Mutating an antibody Fv against a nucleotidyl transferase domain protein

The target is a polymerase nucleotidyl transferase domain-containing protein from Aurantimonadaceae, or possibly one domain of it: MKASNPHEALRLNKQAFLDVLAAYGVTDPRIFGSDARGDFRPNSDLDILVSRTRPMSYSVIARLRREASEALGWPVDLVFDTALKDEVRVDIARDIRSLP

The starting antibody Fv is: VH: QVQLQQSDAELVKPGASVKISCKASGYNGAGRYIHWVKQKPEQGLEWIGYIFPGTGDAKYNEKFKGKATLTADKSSSTAYMQLNSLTSEDSAVYFCKMTHSGYWGQGTTLTVSS VL: DIVMTQSQKFMSTSLGNRVSVTCKASQNIDFFVAWFQQKPGQSPKTLIYSADLRFSGVPDRFTGSGSGTDFTLTINNVQSEDLAEYFCQQGYDDPPTFGGGTKLEIK

Folding the sequences together gives this model.
């Protein structure tokens, strides 16, 4: 399941990644920031913005990030939209897109 | 709509092998994990293992290592489970199911009879 | 292996009643529990996953609750089609393990 770049990871493993998110009640995954512009860095996490439908402890969130990264075959940094400050939300709005 | 279609019931002799299929339809089955579960009426449900058909990666319950072999054909969205060295203890209904989803196959009854 | 215990093998109820099926894990499994319904001669059907999330197409009279070690499937307004066996399953650690089942009868 490991991929050599984030494009390959998304092409091959998108559905397995989505299944993990759904199991945690996590929805609406979106690429944002430099990743949305196609500026993937080969040694950095893929930044994914998500919504959640349930509270989760820090330990459960850590498990989710690990399992989601394993399913995708690439390291993922999940950012919850409820954790964004208003100014950051406005700044990234133009650099948000659906998973390819 | 999503469906998992399993191969027909099998009647086999002790010592033989059997290969049970599970074909996904209604979406791309190569992109999801397929789990296998054994059910005997008096012994309940047991997890056998899973396979990711897109890569062929599989993981097994320790109890079934050497008994079961999981493979897949990603082009046909079909997962397979081979059961080796069959005994009467292997007589059961075998289900495939998707990880984290509600979809189960219809089951394949295996009868091992001398 | 994590042991999932359904202490009631059989339960009886009447149409329209509320019934609760319980499941206890041998250790903390957070919310990593699913509930399945199996009618005679049929494959299992998923009702609830992740303790309280309802699978697509499942009537809202089925609800799940609990966290940690104690989990409950509640069926409100029991219907005749709810006559089935109900299983819990943990997905916290491999191997995933199932409860022994609870058969629901309607008198």
């Amino acid at each position: 399941m490991k991929a050599s770049n984030p494009h390959e990871a998304l092409r091959l493993n998108k559905q397995a990644f989505l299944d993990v998110l759904a199991a945690y009640g996590v929805t609406d995954p979106r690429i944002f920031g430099s990743d949305a512009r196609g500026d993937f860095r080969p040694n950095s996490d893929l930044d994914i913005l998500v919504s959640r439908t349930r509270p989760m402890s820090y330990s459960v969130i850590a498990r989710l990030r690990r399992e989601a990264s394993e399913a995708l075959g690439w390291p993922v940094d999940l950012v919850f939209d409820t954790a964004l400050k208003d100014e950051v939300r406005v700044d990234i709005a133009r650099d948000i897109r659906s998973l390819p | 709509q999503v469906q998992l279609q399993q191969s027909d019931a099998e009647l086999v002799k002790p010592g033989a092998s059997v290969k049970i299929s599970c074909k996904a339809s209604g979406y791309n089955g190569a992109g999801r994990y397929i789990h296998w579960v054994k059910q005997k009426p008096e012994q309940g449900l047991e997890w056998i293992g899973y396979i990711f058909p897109g890569t062929g990666d599989a993981k097994y319950n320790e109890k079934f290592k050497g008994k079961a072999t999981l493979t897949a054909d990603k082009s046909s969205s079909t997962a397979y489970m081979q059961l080796n060295s069959l005994t009467s203890e292997d007589s059961a209904v075998y289900f495939c199911k998707m990880t984290h989803s509600g979809y189960w196959g219809q089951g394949t009854t295996l009868t091992v009879s001398s | 292996d994590i042991v999932m215990t359904q202490s009631q093998k059989f339960m009886s109820t009447s149409l329209g009643n509320r019934v609760s099926v319980t499941c206890k894990a041998s250790q903390n499994i957070d919310f990593f529990v699913a509930w399945f319904q199996q009618k005679p001669g049929q494959s299992p059907k998923t009702l609830i996953y992740s303790a309280d999330l309802r699978f697509s197409g499942v009537p809202d009279r089925f609800t799940g609750s609990g966290s940690g070690t104690d989990f409950t499937l509640t069926i409100n307004n029991v219907q005749s089609e709810d006559l089935a066996e109900y299983f819990c399953q943990q997905g916290y650690d491999d191997p995933p393990t199932f409860g022994g089942g609870t058969k629901l009868e309607i008198k």

Numbering runs sequentially along each chain, and antibody residues are marked heavy or light. All structures and binding changes here come from computational modelling, not measurement.

The site is largely helical. On the heavy side, G31, Y33 and F52 gather around target A16, R32 pairs with target D19, and H100 rests against target D19 and A23. On the light side, F31 and F32 meet target Y24, while Y49 and S50 meet target A23. Light D52 forms a salt bridge with target R54, and the backbones of light G91 and Y92 hydrogen-bond to target R63.

What does light S50I do in CDR-L2? It is predicted to be damaging. The serine hydrogen-bonds to the backbone of target A23 and, through its own backbone, to target R54. With isoleucine, the complex cannot be modelled reliably. Losing the hydroxyl or adding branched bulk could be responsible, and the starting design stays.

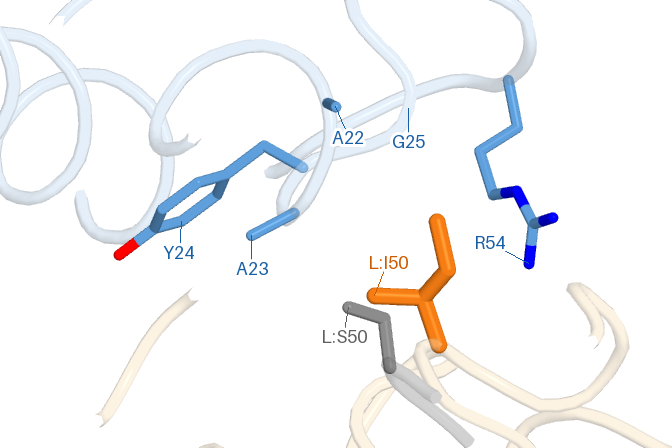
Light S50I near target A23, Y24 and R54, with the old side chain in gray, the new one in orange and target residues in blue. Here and below, any dashes link polar atoms that lie close in one sampled model; the text follows the consensus of the predictions, so the two can differ.

How does light F32Y, which adds a hydroxyl in CDR-L1, fare? Predicted binding is reduced, so phenylalanine stays. Its ring lies against target Y24 and R63, whereas the tyrosine design has no dependable pose. There may be no room or polar partner for the hydroxyl.

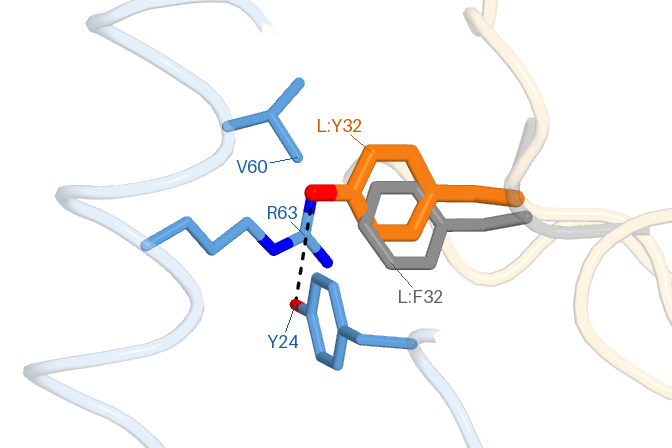
Light F32Y with target Y24, V60 and R63.

What about heavy D57E/light D30Y, in CDR-H2 and CDR-L1? This design is a poorer predicted binder than the start and is set aside. Heavy D57 only grazes target M1, as light D30 does target V60, and the new design's placement is uncertain. Such faint contacts neither explain the loss nor show which mutation causes it.

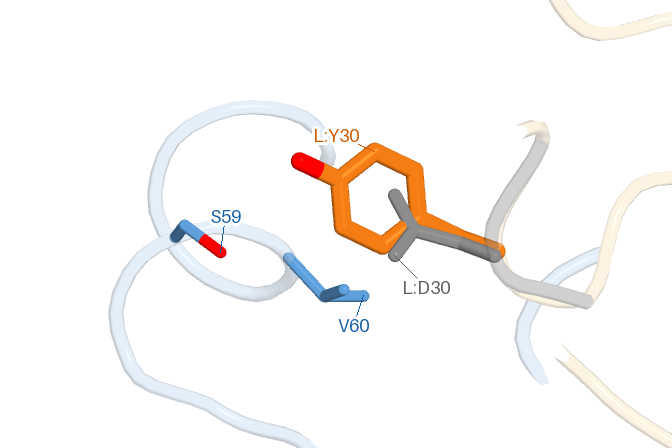
Light D30Y, overlaid on the earlier pose, beside target S59 and V60.

What happens with light F31T in CDR-L1? Predicted affinity is lower than at the start, and the mutation is dropped. The phenylalanine nestles among target Y24, R54 and V60. No trustworthy pose emerges for threonine, which is probably too small to cover the same surface.

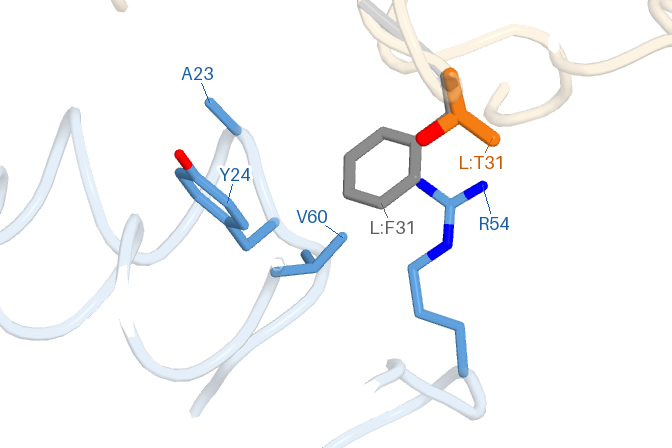
Light F31T, overlaid on the earlier pose, with target A23, Y24, R54 and V60.

How does heavy R32P/light F32A, changing the first CDR of each chain, compare with the start? The pair is computed to be unfavorable, and neither mutation is kept. Heavy R32 leans on target Q15 and forms a salt bridge with target D19, while light F32 covers target Y24 and R63. The mutations remove both the charge and the ring, but the resulting pose is unresolved and their effects cannot be separated.

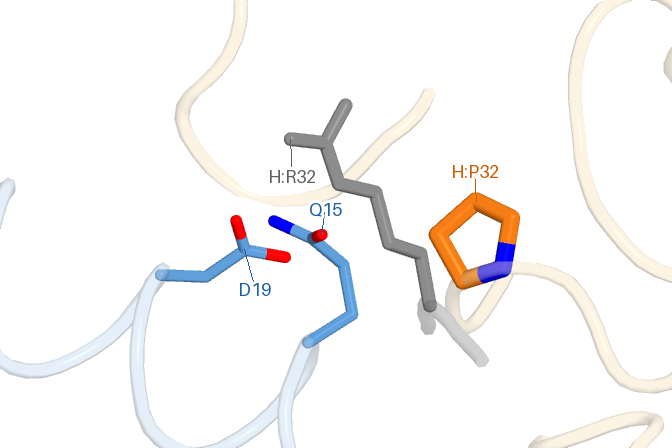
Heavy R32P, overlaid on the earlier pose, with target Q15 and D19.

What does light F31V do? It too is predicted to be damaging, and the start remains the best design so far. The ring that meets target Y24, R54 and V60 is gone, and the antibody cannot be placed with confidence. Since nonpolar valine and polar threonine both fall short, the position seems to need size or a flat aromatic face.

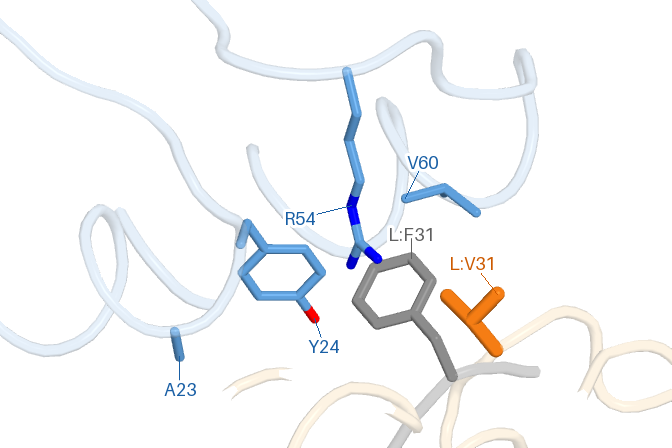
Light F31V with target A23, Y24, R54 and V60.

What comes of light F32I/S50K? Predicted binding is reduced, and both mutations are discarded. They replace the ring against target Y24 and R63 and the hydroxyl bonded to target A23, leaving no reliable model of the complex. Lysine would also bring a positive charge near target R54, although its share of the loss is unknown.

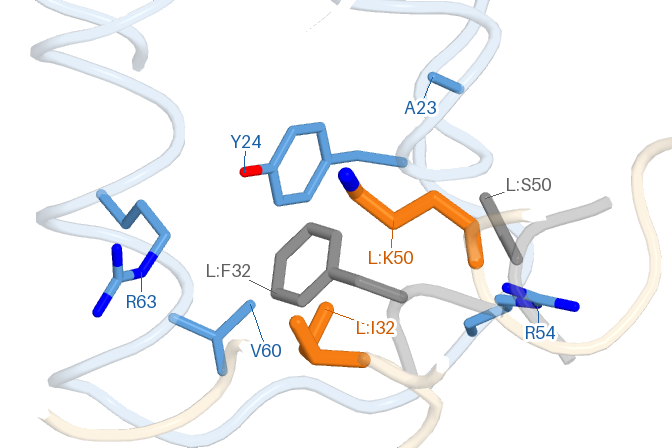
Light F32I/S50K with target A23, Y24, R54, V60 and R63.

And light D30W/S50Y, which adds two aromatic side chains? The design is a poorer predicted binder, so the start stands. Light D30 merely brushes target V60, but light S50 is hydrogen-bonded to target A23 and R54. The new contacts are uncertain. Crowding at light position 50 would fit the isoleucine, lysine and tyrosine designs alike, though only isoleucine is tested alone.

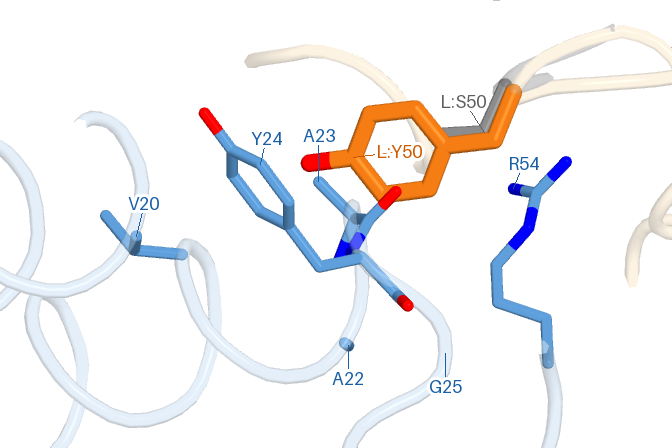
Light S50Y, overlaid on the earlier pose, near target A23, Y24 and R54.

What is the effect of heavy R32Y in CDR-H1? It is predicted to be advantageous and gives the best design so far. The arginine's contacts with target Q15 and D19 disappear, and the tyrosine makes no lasting contact of its own. Instead the pose shifts: heavy Y27 settles against target Q15 and A16 and hydrogen-bonds to target D19, while heavy Y33 leaves target A16. The gain therefore appears indirect, a reminder that a salt bridge can be dispensable when another residue takes up its partner.

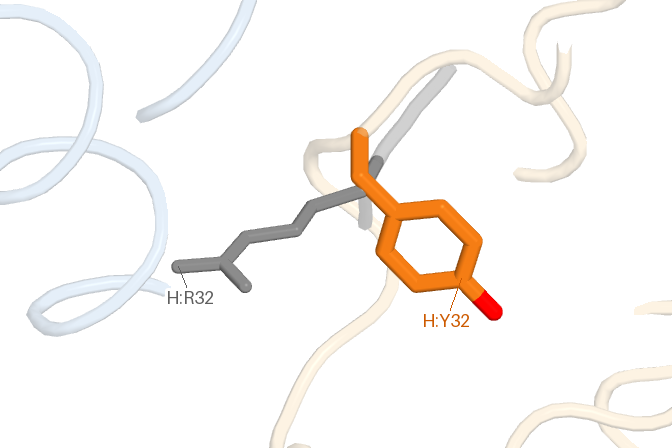
Heavy R32Y, with the earlier antibody overlaid on the new pose and no target residue close enough to draw.

How does heavy A30T, in the same loop, fare on top of that? Predicted affinity is higher, and the mutation is carried forward. Alanine touches target M1 and hydrogen-bonds through its backbone to target N13. Threonine keeps only the backbone bond, so the contacts do not explain the gain.

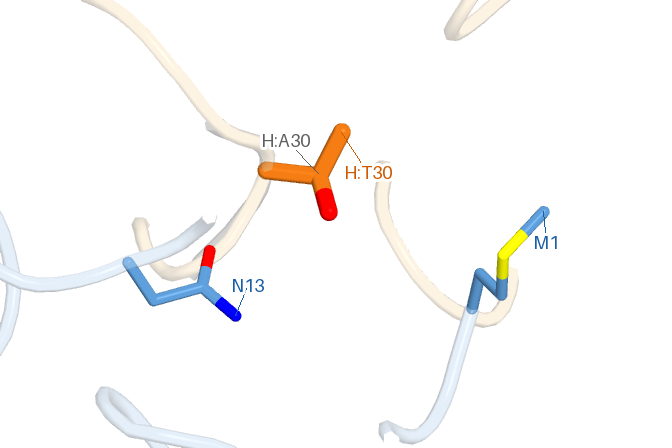
Heavy A30T with target M1 and N13.

What follows from heavy Y27W/light L53T, in CDR-H1 and CDR-L2? The pair is computed to be unfavorable against the best design so far and is left behind. Tryptophan still lies against target Q15 and A16, but lacks the tyrosine's packing against target D19 and its hydrogen bonds to that residue and the target A16 backbone. Light T53 gains a hydrogen bond to target R54, which leucine only skims. The losses at heavy position 27 plausibly outweigh that gain, though neither mutation is tested alone.

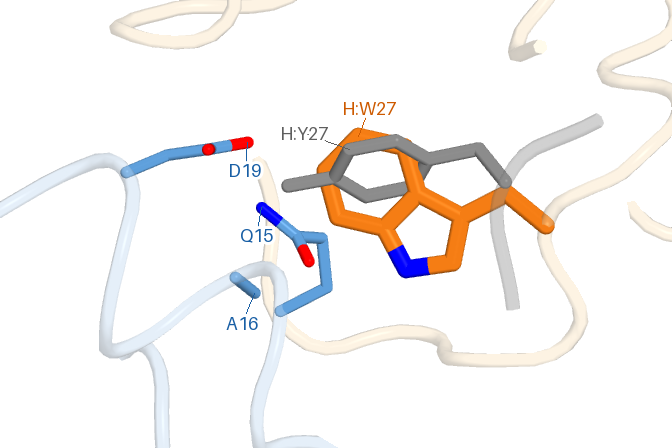
Heavy Y27W with target Q15, A16 and D19.

What does heavy G29V/H100P do in CDR-H1 and CDR-H3? Predicted binding is improved, and both mutations are kept. Heavy G29 is in marginal contact with target L12 and N13, and valine has no consistent partner. Proline retains the histidine's packing against target D19 and V20, but gives up target A23 and a hydrogen bond to target E67.

Meanwhile, the CDR-H1 contacts rearrange. Heavy N28 and Y32 gain hydrogen bonds to the backbones of target L12 and A16, respectively, and heavy T30 now bonds to target N13 through its side chain instead of its backbone. Heavy Y27 loses its packing against target A16 and its bond to target D19. Both mutations restrict backbone freedom and may favor this arrangement, but neither can be credited separately.

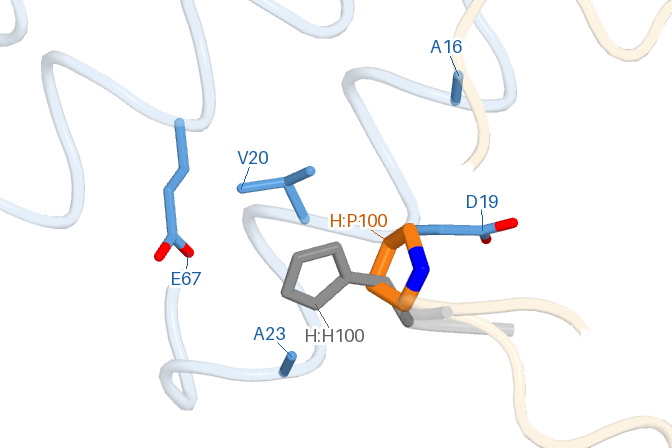
Heavy H100P with target A16, D19, V20, A23 and E67.

What if that CDR-H3 position changes again, with heavy P100L? Predicted affinity is much lower, and proline stays. Its compact ring sits against target D19 and V20, whereas leucine yields no credible pose. Histidine also fits here, so the trouble may be leucine's branched shape, together with the loss of proline's constraint on the loop.

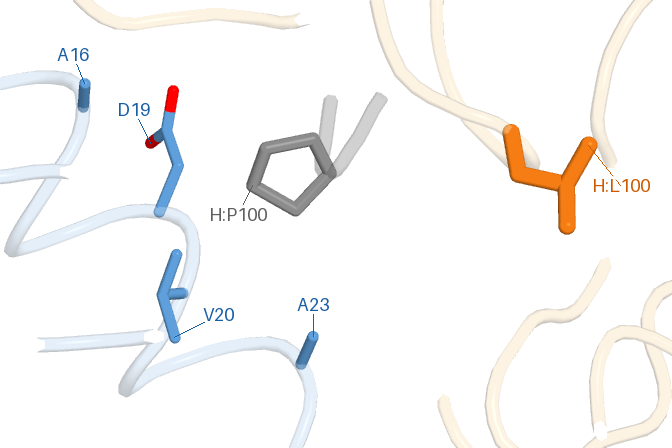
Heavy P100L, overlaid on the earlier pose, with target A16, D19, V20 and A23.

How about light G91S in CDR-L3? It is predicted to be tolerated, with binding essentially unchanged, and the best design so far keeps glycine. Both residues hydrogen-bond to target R63 through the backbone, which probably explains why a small added side chain matters little.

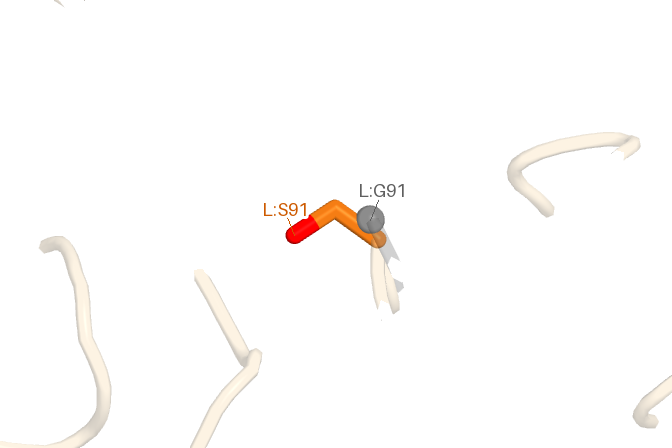
Light G91S, with no target residue close enough to draw.

What happens with heavy Y33H/G102Q, in CDR-H1 and CDR-H3? This design is a better predicted binder, and both mutations are retained. Heavy Y33 by now hydrogen-bonds to target E70, which histidine hardly reaches. Neither glycine nor glutamine at heavy position 102 holds a stable target contact. The contacts do not account for the gain, and either mutation could be its source.

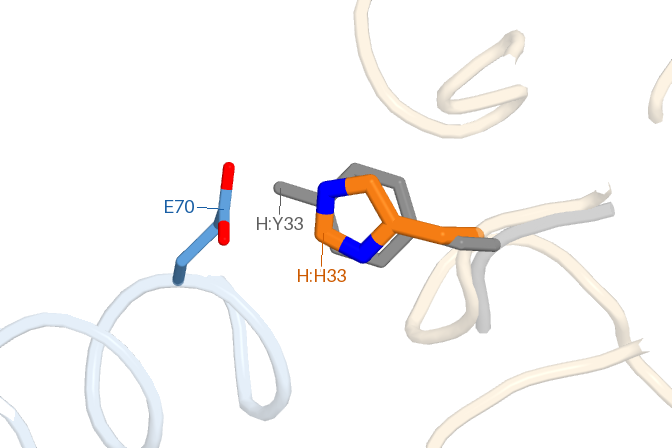
Heavy Y33H with target E70.

The best design overall carries heavy G29V/A30T/R32Y/Y33H/H100P/G102Q and the original light chain. It is a far better predicted binder than the start, and its interface is modelled with confidence.

Its sequence is: VH: QVQLQQSDAELVKPGASVKISCKASGYNVTGYHIHWVKQKPEQGLEWIGYIFPGTGDAKYNEKFKGKATLTADKSSSTAYMQLNSLTSEDSAVYFCKMTPSQYWGQGTTLTVSS VL: DIVMTQSQKFMSTSLGNRVSVTCKASQNIDFFVAWFQQKPGQSPKTLIYSADLRFSGVPDRFTGSGSGTDFTLTINNVQSEDLAEYFCQQGYDDPPTFGGGTKLEIK

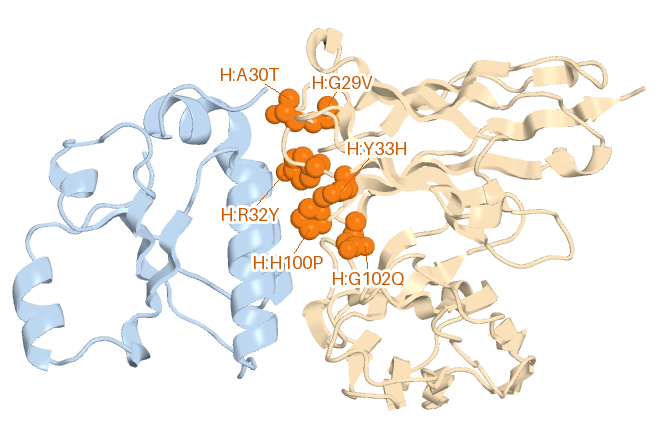
The whole final complex, with the target in pale blue, the antibody in pale orange and side chains that differ from the start as orange spheres.

What, then, does this target want from a binder? On the light chain, the predictions favor phenylalanines at 31 and 32, covering target Y24 and V60 and the neighboring arginines, and a small serine at 50, bonded to the target A23 backbone. Light Y49 and L53 also rest on target A23, and acidic light D52 pairs with target R54. Light G91 and Y92 hold target R63 through their backbones, with serine also acceptable at 91.

On the heavy chain, the predictions favor hydrogen-bonding side chains in CDR-H1 along the target helix. In the final model, heavy N28 bonds to target L12 and N13, heavy T30 to target N13, and heavy Y27 and Y32 both to target D19. Heavy Y32 also bonds to the backbones of target Q15 and A16. Heavy F52 lies against target E70, and a compact proline at heavy 100 covers target D19 and V20.

The predictions argue against small replacements for light F31, tyrosine at light 32, bulk at light 50 and especially leucine at heavy 100. Designs with aromatics at light 30, smaller residues at light 32 or tryptophan at heavy 27 are also poorer predicted binders, but that evidence comes only from paired mutations.